User: The target is DJ-1/PfpI domain-containing protein, from a marine sediment metagenome.
Target sequence: MAKKVLLLIENEFRDEEVIYPYYRFKEAGYDVKVVGPEADKEYKGKFGVVFKSDLSASQISLDDVVALIIPGGNAPDKMRIQKNMVDLVKRASYQQKIIAAICHGGLMLVEADIVRGRKVTGYRSIATDLKNAGGAVSR
Starting nanobody, numbered straight through from its first residue: EVQLVESGGGLVQPGGSLRLSCAASGGTLYGYATGWFRQAPGKEREFVAAIIQFLGYRAYADSVKGRFTISADNSKNTAYLQMNSLKPEDTAVYYCAKDTDDDGTDWGQGTLVTVSS

Here is the predicted structure of the unmutated complex.
Amino acid sequence: MAKKVLLLIENEFRDEEVIYPYYRFKEAGYDVKVVGPEADKEYKGKFGVVFKSDLSASQISLDDVVALIIPGGNAPDKMRIQKNMVDLVKRASYQQKIIAAICHGGLMLVEADIVRGRKVTGYRSIATDLKNAGGAVSR
Amino acid sequence: EVQLVESGGGLVQPGGSLRLSCAASGGTLYGYATGWFRQAPGKEREFVAAIIQFLGYRAYADSVKGRFTISADNSKNTAYLQMNSLKPEDTAVYYCAKDTDDDGTDWGQGTLVTVSS
């Protein structure tokens, strides 16, 4: 069974930070699921890239999920006011999944109250971090 | 700091063509999303087209698909917008834009395109 990677999405994401991990993880054999506040909804990046969500954050089981990716841009500002998105990040943290926050994606970790007592970092080479298992969350 | 300079705007008849250029200095376009937005009088600025060179990815607004083509020449650090089959609705100031490392956007000063008989 392919391991799952969750790619969180909201409008005004930085286009590269959604496209790049999407392709890289699919090429590496992961089942990449695009997760927004609503399922089956189109979200647009700052530069017009369109991604449709597969699932809402309320529908997600973390079974077989190895990583959760939070892209930057203006998307984290819009995402942090969505309770189901914040709750998903909190659940992923409690289950010690790899969480990769890019640029302003770290706002979701603050909103979910995860950074208390933990180190947090952003990565641009997420596939390498997944191979190293358990090393992705640091300053 | 990056400066973006648009050129190639002008007056053209409906059905005509124009090629816009966006020359960048003080930083490379290659590693960043680069694109065109336009603002018609009394309207909000809207997305037109974008290129993400290192991913081989291009995006277009529905209103311009099939008529406009975005491209780039890395040796000249320049992005281009080829506009064919122009319509009066395409009349606008066209702005070049580039993503920045800190999730911001660099904007050019704009070039006017007028499509009129």
């Amino acid at each position: 069974m392919a391991k799952k990677v969750l790619l969180l999405i909201e409008n005004e994401f930085r286009d590269e930070e959604v496209i790049y991990p999407y392709y890289r993880f699919k090429e590496a054999g992961y089942d990449v699921k695009v997760v927004g506040p609503e399922a089956d909804k189109e979200y647009k990046g700052k530069f017009g890239v369109v991604f449709k969500s597969d699932l809402s954050a309320s529908q997600i089981s973390l079974d077989d999920v190895v990583a959760l990716i939070i892209p930057g841009g203006n998307a984290p500002d819009k995402m942090r006011i969505q309770k189901n998105m914040v709750d998903l990040v909190k659940r992923a943290s409690y289950q010690q999944k790899i969480i990769a926050a890019i640029c302003h994606g770290g706002l979701m970790l603050v909103e979910a109250d995860i950074v208390r007592g933990r180190k947090v970092t952003g990565y641009r080479s997420i596939a390498t971090d997944l191979k190293n298992a358990g090393g992705a969350v640091s300053r | 700091e990056v400066q973006l300079v648009e050129s190639g705007g002008g007056l053209v008849q409906p059905g005509g063509s124009l090629r816009l250029s966006c020359a960048a200095s003080g930083g490379t376009l290659y590693g960043y999303a680069t694109g065109w937005f336009r603002q018609a009088p009394g309207k909000e600025r809207e997305f037109v087209a974008a290129i993400i060179q290192f991913l081989g990815y291009r995006a277009y607004a529905d209103s311009v698909k099939g008529r406009f083509t975005i491209s780039a020449d890395n040796s000249k650090n320049t992005a281009y917008l080829q506009m064919n089959s122009l319509k009066p609705e395409d009349t606008a100031v066209y702005y070049c834009a580039k993503d920045t490392d800190d999730d911001g956007t660099d904007w050019g000063q704009g070039t006017l395109v007028t499509v009129s008989s």
Structures and binding changes here are all computed, by a model that scores predicted interfaces; none is measured. First mutant: what are I to T at position 52 and D to Y at position 99 likely to do to binding?

Reply: In the parent, I52 in CDR2 rests against the target's E16. D99 in CDR3 pairs its charge with the target's K46 and touches R14 and F47, but sits near the acidic D15 and E16. The prediction: likely nothing. T52 only grazes E16, while Y99 hydrogen-bonds to D15 and to the backbone of F13. Perhaps Y99's new contacts offset the lost salt bridge and the weaker contact at 52. The parent stays.

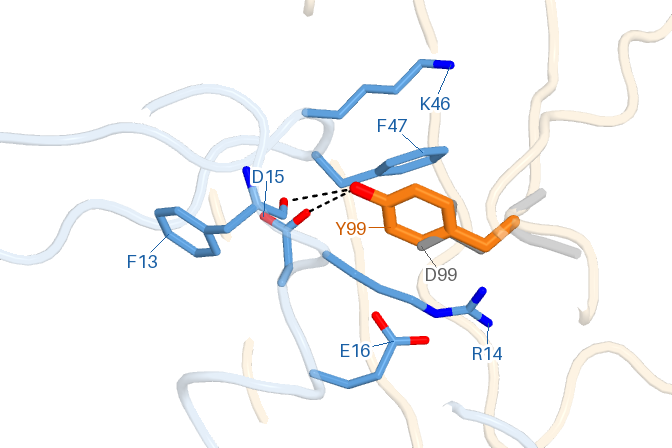
D to Y at position 99, near the target's R14, D15, E16, K46 and F47; old side chain gray, new one orange, target residues blue. Dashes in these pictures mark polar contacts in a single prediction; a bond that most other predictions lack is treated as absent in the text.

User: Suppose someone swapped in I to F at position 52 and G to W at position 104. Would that be an upgrade for binding?

Reply: I52 touches the target's E16, and G104, in CDR3, offers a backbone hydrogen bond to K46. No, a large downgrade is predicted. The model doesn't settle on a way for this mutant to dock, so there are no new contacts to read. Tryptophan is far bulkier than glycine and might not fit, but the two changes came together and neither can be blamed alone. The parent stays.

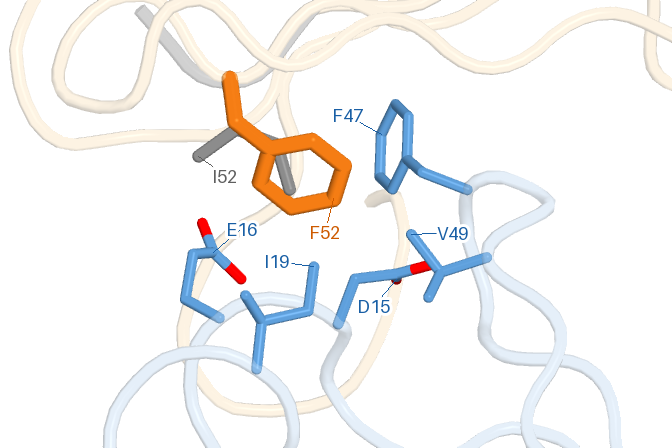
I to F at position 52, laid onto the earlier pose beside the target's E16, I19 and V49.

User: Classify the effect on binding of four changes together: I to H at position 52, A to M at 97, D to W at 103 and T to Y at 105.

Reply: I52 touches the target's E16 and A97 touches F47. D103 forms a salt bridge with R14 and hydrogen bonds around K46, G73 and H104, though it lies near the acidic E17. T105 just grazes K46 and F47. Predicted effect: decreased, by a lot. Again no dependable docked arrangement emerges. Three of the four new side chains are much larger, and D103's charge is gone, so crowding and lost pairing are both possible causes. The parent stays.

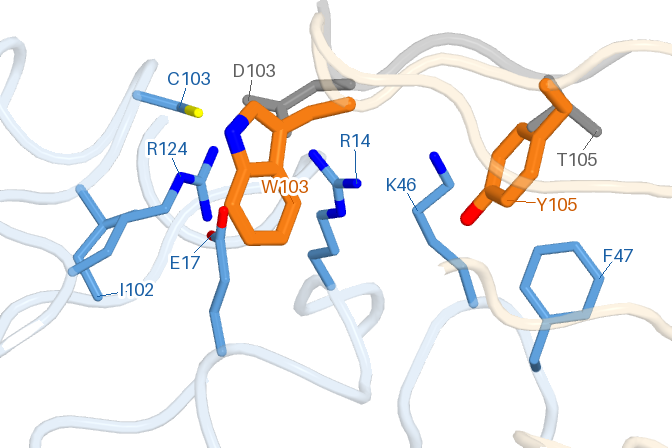
D to W at position 103 and T to Y at 105, laid onto the earlier pose near the target's R14, E17, K46 and F47.

User: What do A to Q at position 59, D to L at 99, T to Q at 100 and D to Y at 101 do to the strength of the complex?

Reply: A59, in CDR2, brushes the target's F47, G48 and V49. D99 has its K46 salt bridge, T100 gives a backbone hydrogen bond to R14, and D101 lightly meets R14 and C103. The model expects this set to weaken the complex severely. It finds no reliable pose, so the contacts can't say which change matters most. L99 could not replace D99's charge pairing, which may be part of it. The parent stays.

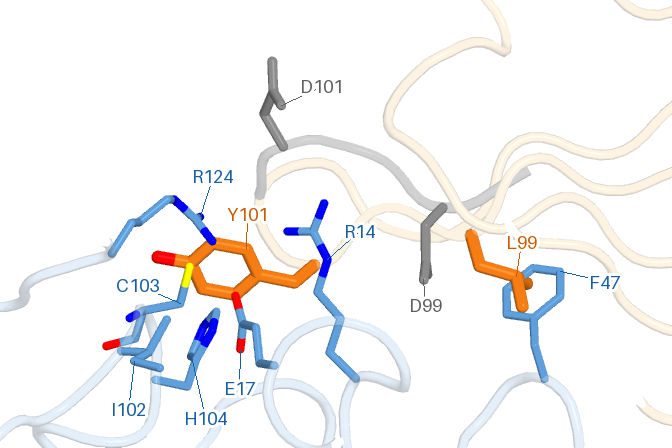
D to L at position 99 and D to Y at 101, laid onto the earlier pose near the target's R14, F47, C103 and H104.

User: So if I introduce A to R at position 59 and D to K at position 101, does binding go down?

Reply: A59 and D101 make only light contacts, the first with the target's F47, G48 and V49, the second with R14 and C103. Yes, it is predicted to drop. The mutant's pose is uncertain, so its contacts can't be listed. One plausible reason is that K101 puts a positive charge near the positive R14; R59's bulk may also matter. The parent stays.

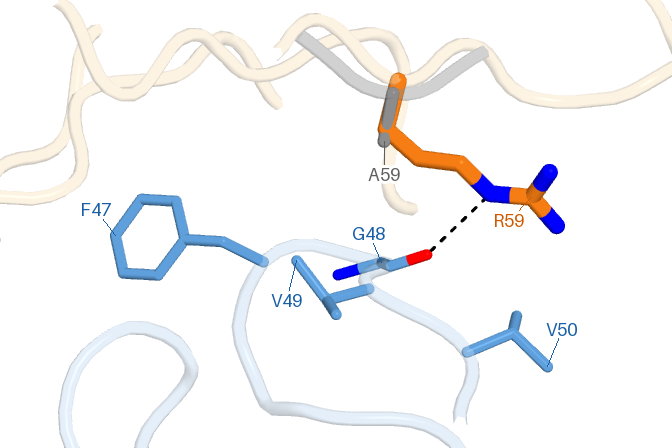
A to R at position 59, near the target's F47, G48 and V49.

User: What are L to Y at position 55 and D to E at position 101 likely to do to binding?

Reply: L55, in CDR2, sits against the target's I19, and D101 grazes R14 and C103. Likely nothing, according to the model. Y55 reaches Y20 as well as I19, and E101 gains backbone hydrogen bonds to R14 and G105. Against that, D103 loses its salt bridge with R14 and F54 lets go of E16, so gains and losses may cancel. The parent stays.

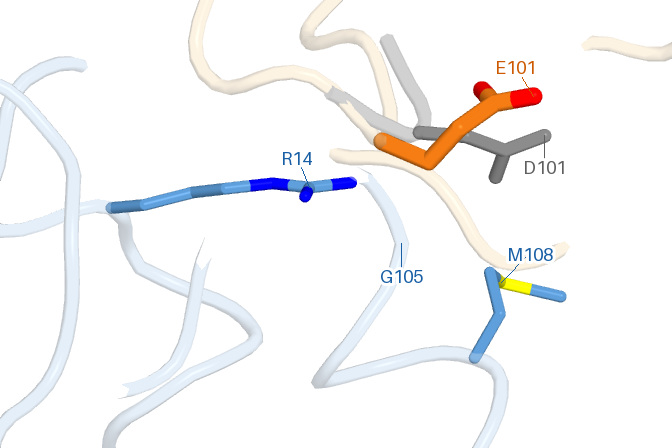
D to E at position 101, near the target's R14, G105 and M108.

User: Suppose someone swapped in T to S at position 34. Would that be an upgrade for binding?

Reply: T34, in CDR1, only grazes the target's F47. No, the prediction is more of a wash. S34 grazes F47 just as lightly. Both residues are small and polar, so little changes. The parent stays.

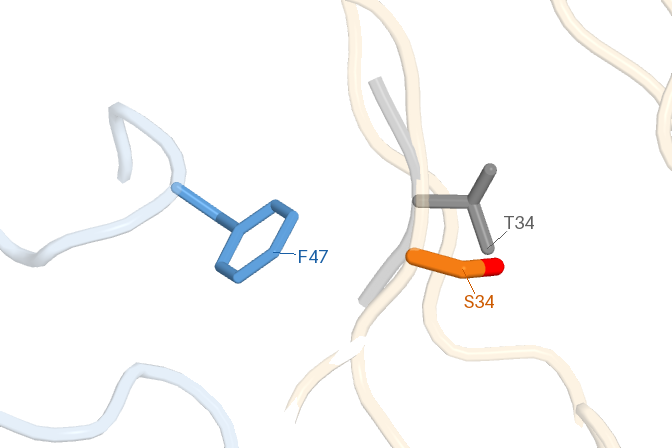
T to S at position 34, beside the target's F47.

User: Classify the effect of D to V at position 103 on binding to the target.

Reply: This is the CDR3 residue with the R14 salt bridge, the hydrogen bonds around the target's K46, G73 and H104, and E17 close by. Predicted effect: unchanged. V103 keeps the backbone hydrogen bond to K46 and contact with H104, but loses the rest. That list alone would suggest a loss; perhaps losing the repulsion from E17 compensates. The parent stays.

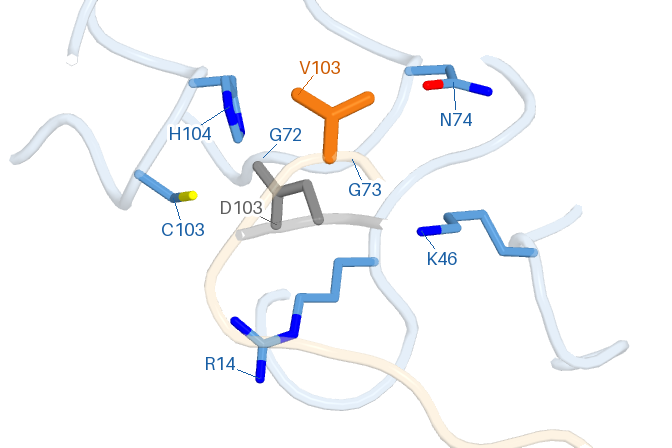
D to V at position 103, near the target's R14, K46, G73 and H104.

User: What does Y to F at position 32 do to the strength of the complex?

Reply: Y32, in CDR1, lightly touches the target's R14 and E16. Nothing notable is expected. F32 touches the same two residues just as lightly, which suggests that the tyrosine's hydroxyl was contributing little. The parent stays.

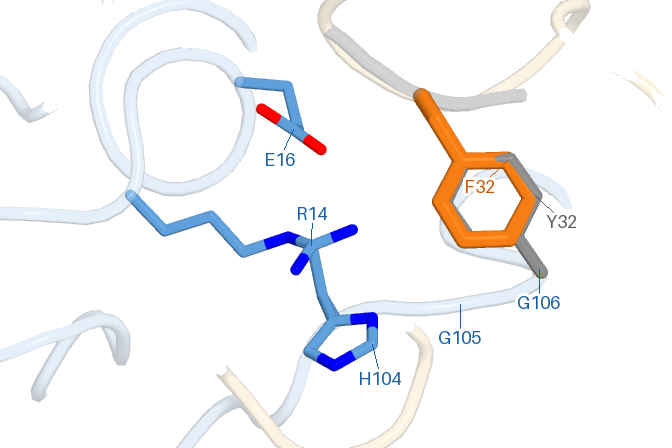
Y to F at position 32, near the target's R14 and E16.

User: So if I introduce A to L at position 59 by itself, does binding go down?

Reply: A59 brushes the target's F47, G48 and V49. Yes, the model predicts a drop. It has no trustworthy pose for the mutant, so the contacts don't explain why. Leucine is nonpolar like alanine but larger, so size is the likelier problem. The parent stays.

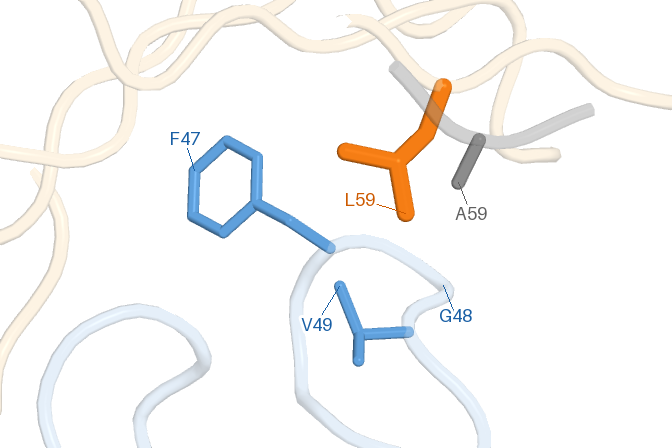
A to L at position 59, near the target's F47, G48 and V49.

User: What is D to H at position 99 likely to do to binding?

Reply: D99 has the salt bridge with the target's K46, but also sits near the acidic D15 and E16. Likely enhance it, by the model's estimate. H99 gives up the salt bridge, hydrogen-bonds to E16, and rests against R14, E16, K46 and F47. Removing a negative charge from an acidic patch probably helps. This mutant becomes the new parent.

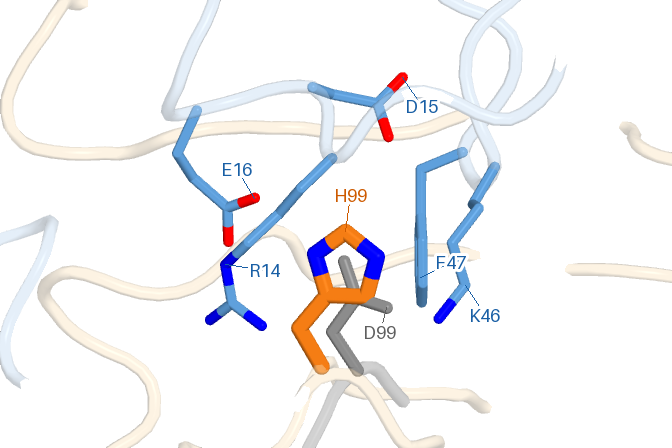
D to H at position 99, near the target's R14, D15, E16, K46 and F47.

User: Suppose someone swapped in I to F at position 52, L to V at 55, Y to F at 57 and T to N at 100. Would that be an upgrade for binding?

Reply: In this parent, I52 touches the target's D15 and E16, L55 touches I19 and Y20, and Y57 touches I19, Y23 and V49. T100 gives a backbone hydrogen bond to R14. Yes, a predicted upgrade. F52 now meets E16, I19 and Y20; V55 meets Y20, Y23 and R24; F57 adds F51; and N100 keeps its hydrogen bond. Broader nonpolar contact from CDR2 is a likely reason, though the four changes can't be separated. This becomes the parent.

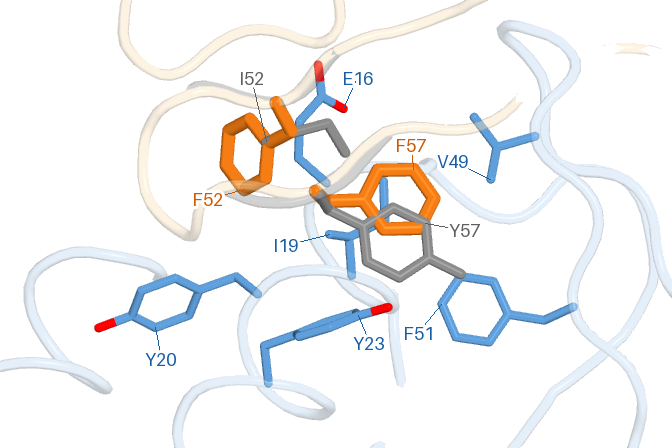
I to F at position 52 and Y to F at 57, near the target's I19, Y20, Y23, V49 and F51.

User: Classify the effect of Y to G at position 32 together with F to I at position 54.

Reply: Y32 lightly touches the target's R14 and E16, while F54, in CDR2, sits against Y20 and M108. Predicted effect: increased. G32 forms a backbone hydrogen bond to Y20. I54 stays against Y20, adds E111, and gains a backbone hydrogen bond to R24. Those added hydrogen bonds may account for the gain, but the pair was not split. This is the new parent.

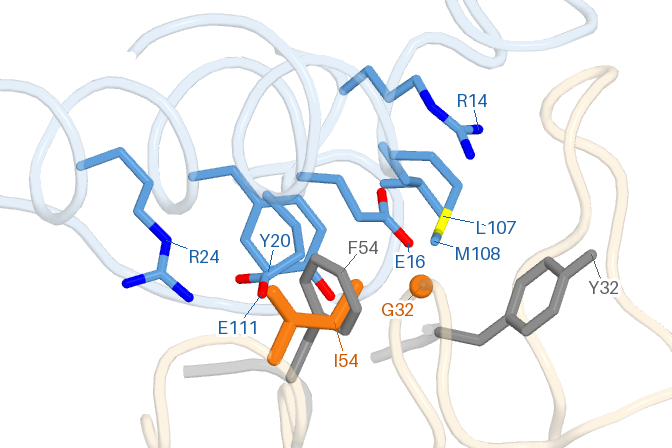
Y to G at position 32 and F to I at 54, near the target's Y20, R24, M108 and E111.

User: What do G to N at position 31, F to I at 52, N to A at 100 and D to Q at 103 do to the strength of the complex?

Reply: G31, in CDR1, grazes the target's Y20. F52 covers D15, E16, I19, Y20 and V49. N100 gives a backbone hydrogen bond to R14, and D103 now forms salt bridges with both R14 and K46. The model expects a severe weakening. N31 holds no steady contact, I52 keeps only E16 and I19, and Q103 has no charge to pair, though A100 keeps its hydrogen bond. Less CDR2 contact and the lost salt bridges probably both contribute, in unknown shares. The parent stays.

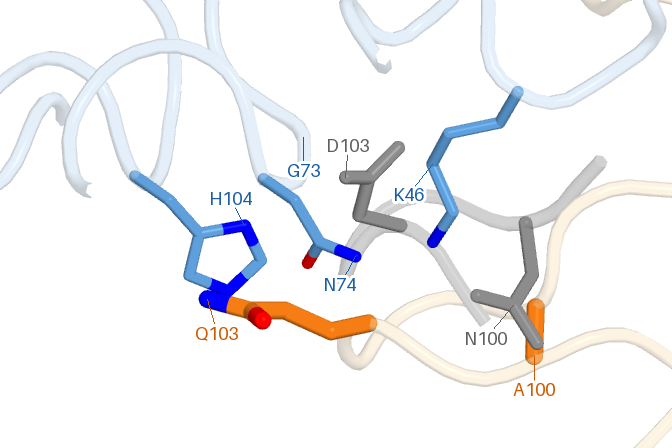
N to A at position 100 and D to Q at 103, near the target's K46, G73 and H104.

User: So if I introduce G to Y at position 32 and F to E at position 57, does binding go down?

Reply: G32 has the backbone hydrogen bond to the target's Y20, and F57 rests against I19 and Y23. Yes, a drop is predicted. Y32 loses that hydrogen bond and only grazes R14, E16 and Y20, while E57 keeps Y23 but not I19. A charged side chain suits this nonpolar spot poorly, which may be much of the reason, but the changes came together. The parent stays.

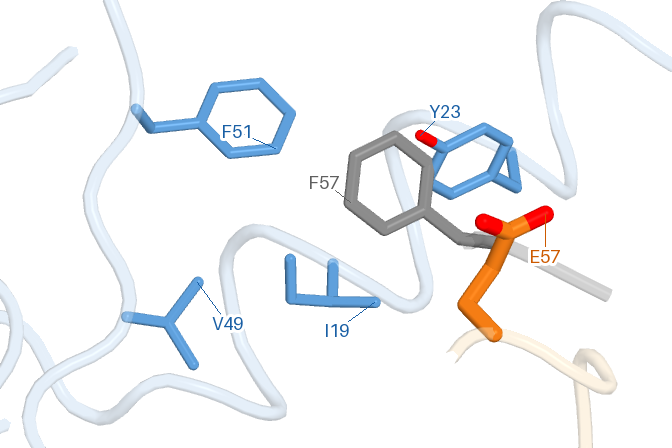
F to E at position 57, near the target's I19, Y23, V49 and F51.

User: What is G to A at position 35 likely to do to binding?

Reply: G35, in CDR1, just grazes the target's F47. Likely diminish it, and by a large margin in the model. A35 sits more firmly against F47, yet A50 loses its contact there and D103 loses one with K46. Those shifts hardly explain so large a fall; the added bulk, small as it is, may disturb a tight fit. The parent stays.

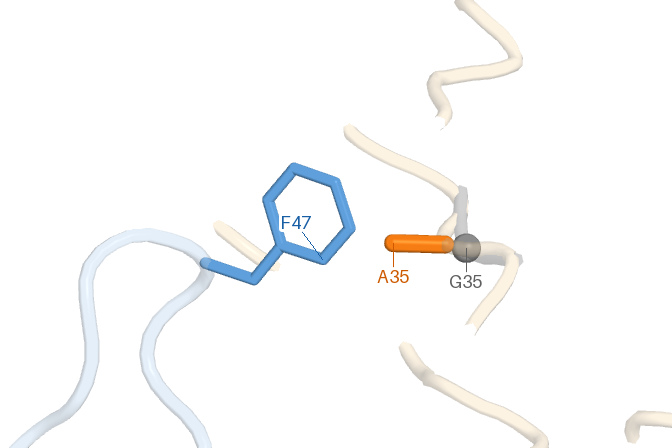
G to A at position 35, beside the target's F47.

User: Which design is best overall, then?

Reply: The parent that came from Y to G at position 32 with F to I at 54, which also carries F52, V55, F57, H99 and N100. It is predicted to bind far better than the starting design.
Best design: EVQLVESGGGLVQPGGSLRLSCAASGGTLYGGATGWFRQAPGKEREFVAAIFQIVGFRAYADSVKGRFTISADNSKNTAYLQMNSLKPEDTAVYYCAKHNDDDGTDWGQGTLVTVSS

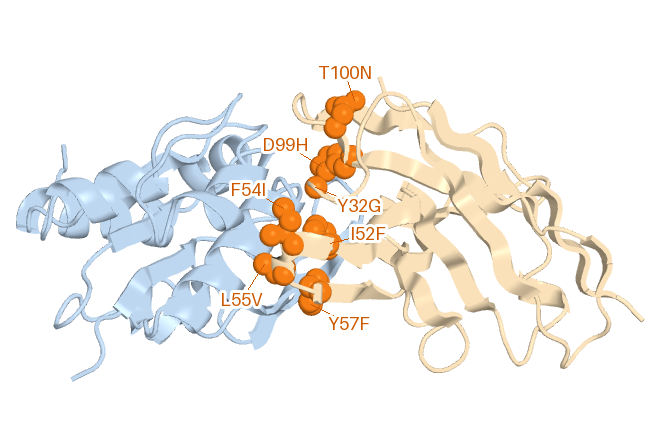
The whole complex, target pale blue and binder pale orange, with side chains that differ from the start as orange spheres.

User: What does this target want from a binder?

Reply: The predictions favor a nonpolar CDR2 over the target's I19, Y20, Y23 and V49. F52, I54, V55 and F57 supply it in the best design, though each arrived in a group, and F52 also appeared in a mutant that fared far worse beside W104. Avoid a charge at 57, with the caution that E57 was tried only alongside Y32.

Around the target's F47, keep things small. A35 alone is predicted to be very costly, and L59 alone is harmful; R59 and Q59 also sat in losing mutants. A33, A50 and A97 touch F47 too, but no change there was tested alone.

Beside D15 and E16, position 99 favors H over D, the clearest single gain. Y99 came out even alongside T52, and L99 fell within a losing group.

Position 103 is less certain. D103 pairs with R14 and K46 in the best design, yet V103 alone made no difference in the starting one. Keeping D is the cautious choice, since W and Q appeared only in groups that did far worse. At 32, G's backbone hydrogen bond to Y20 looks useful, but its share of the gain is unproven.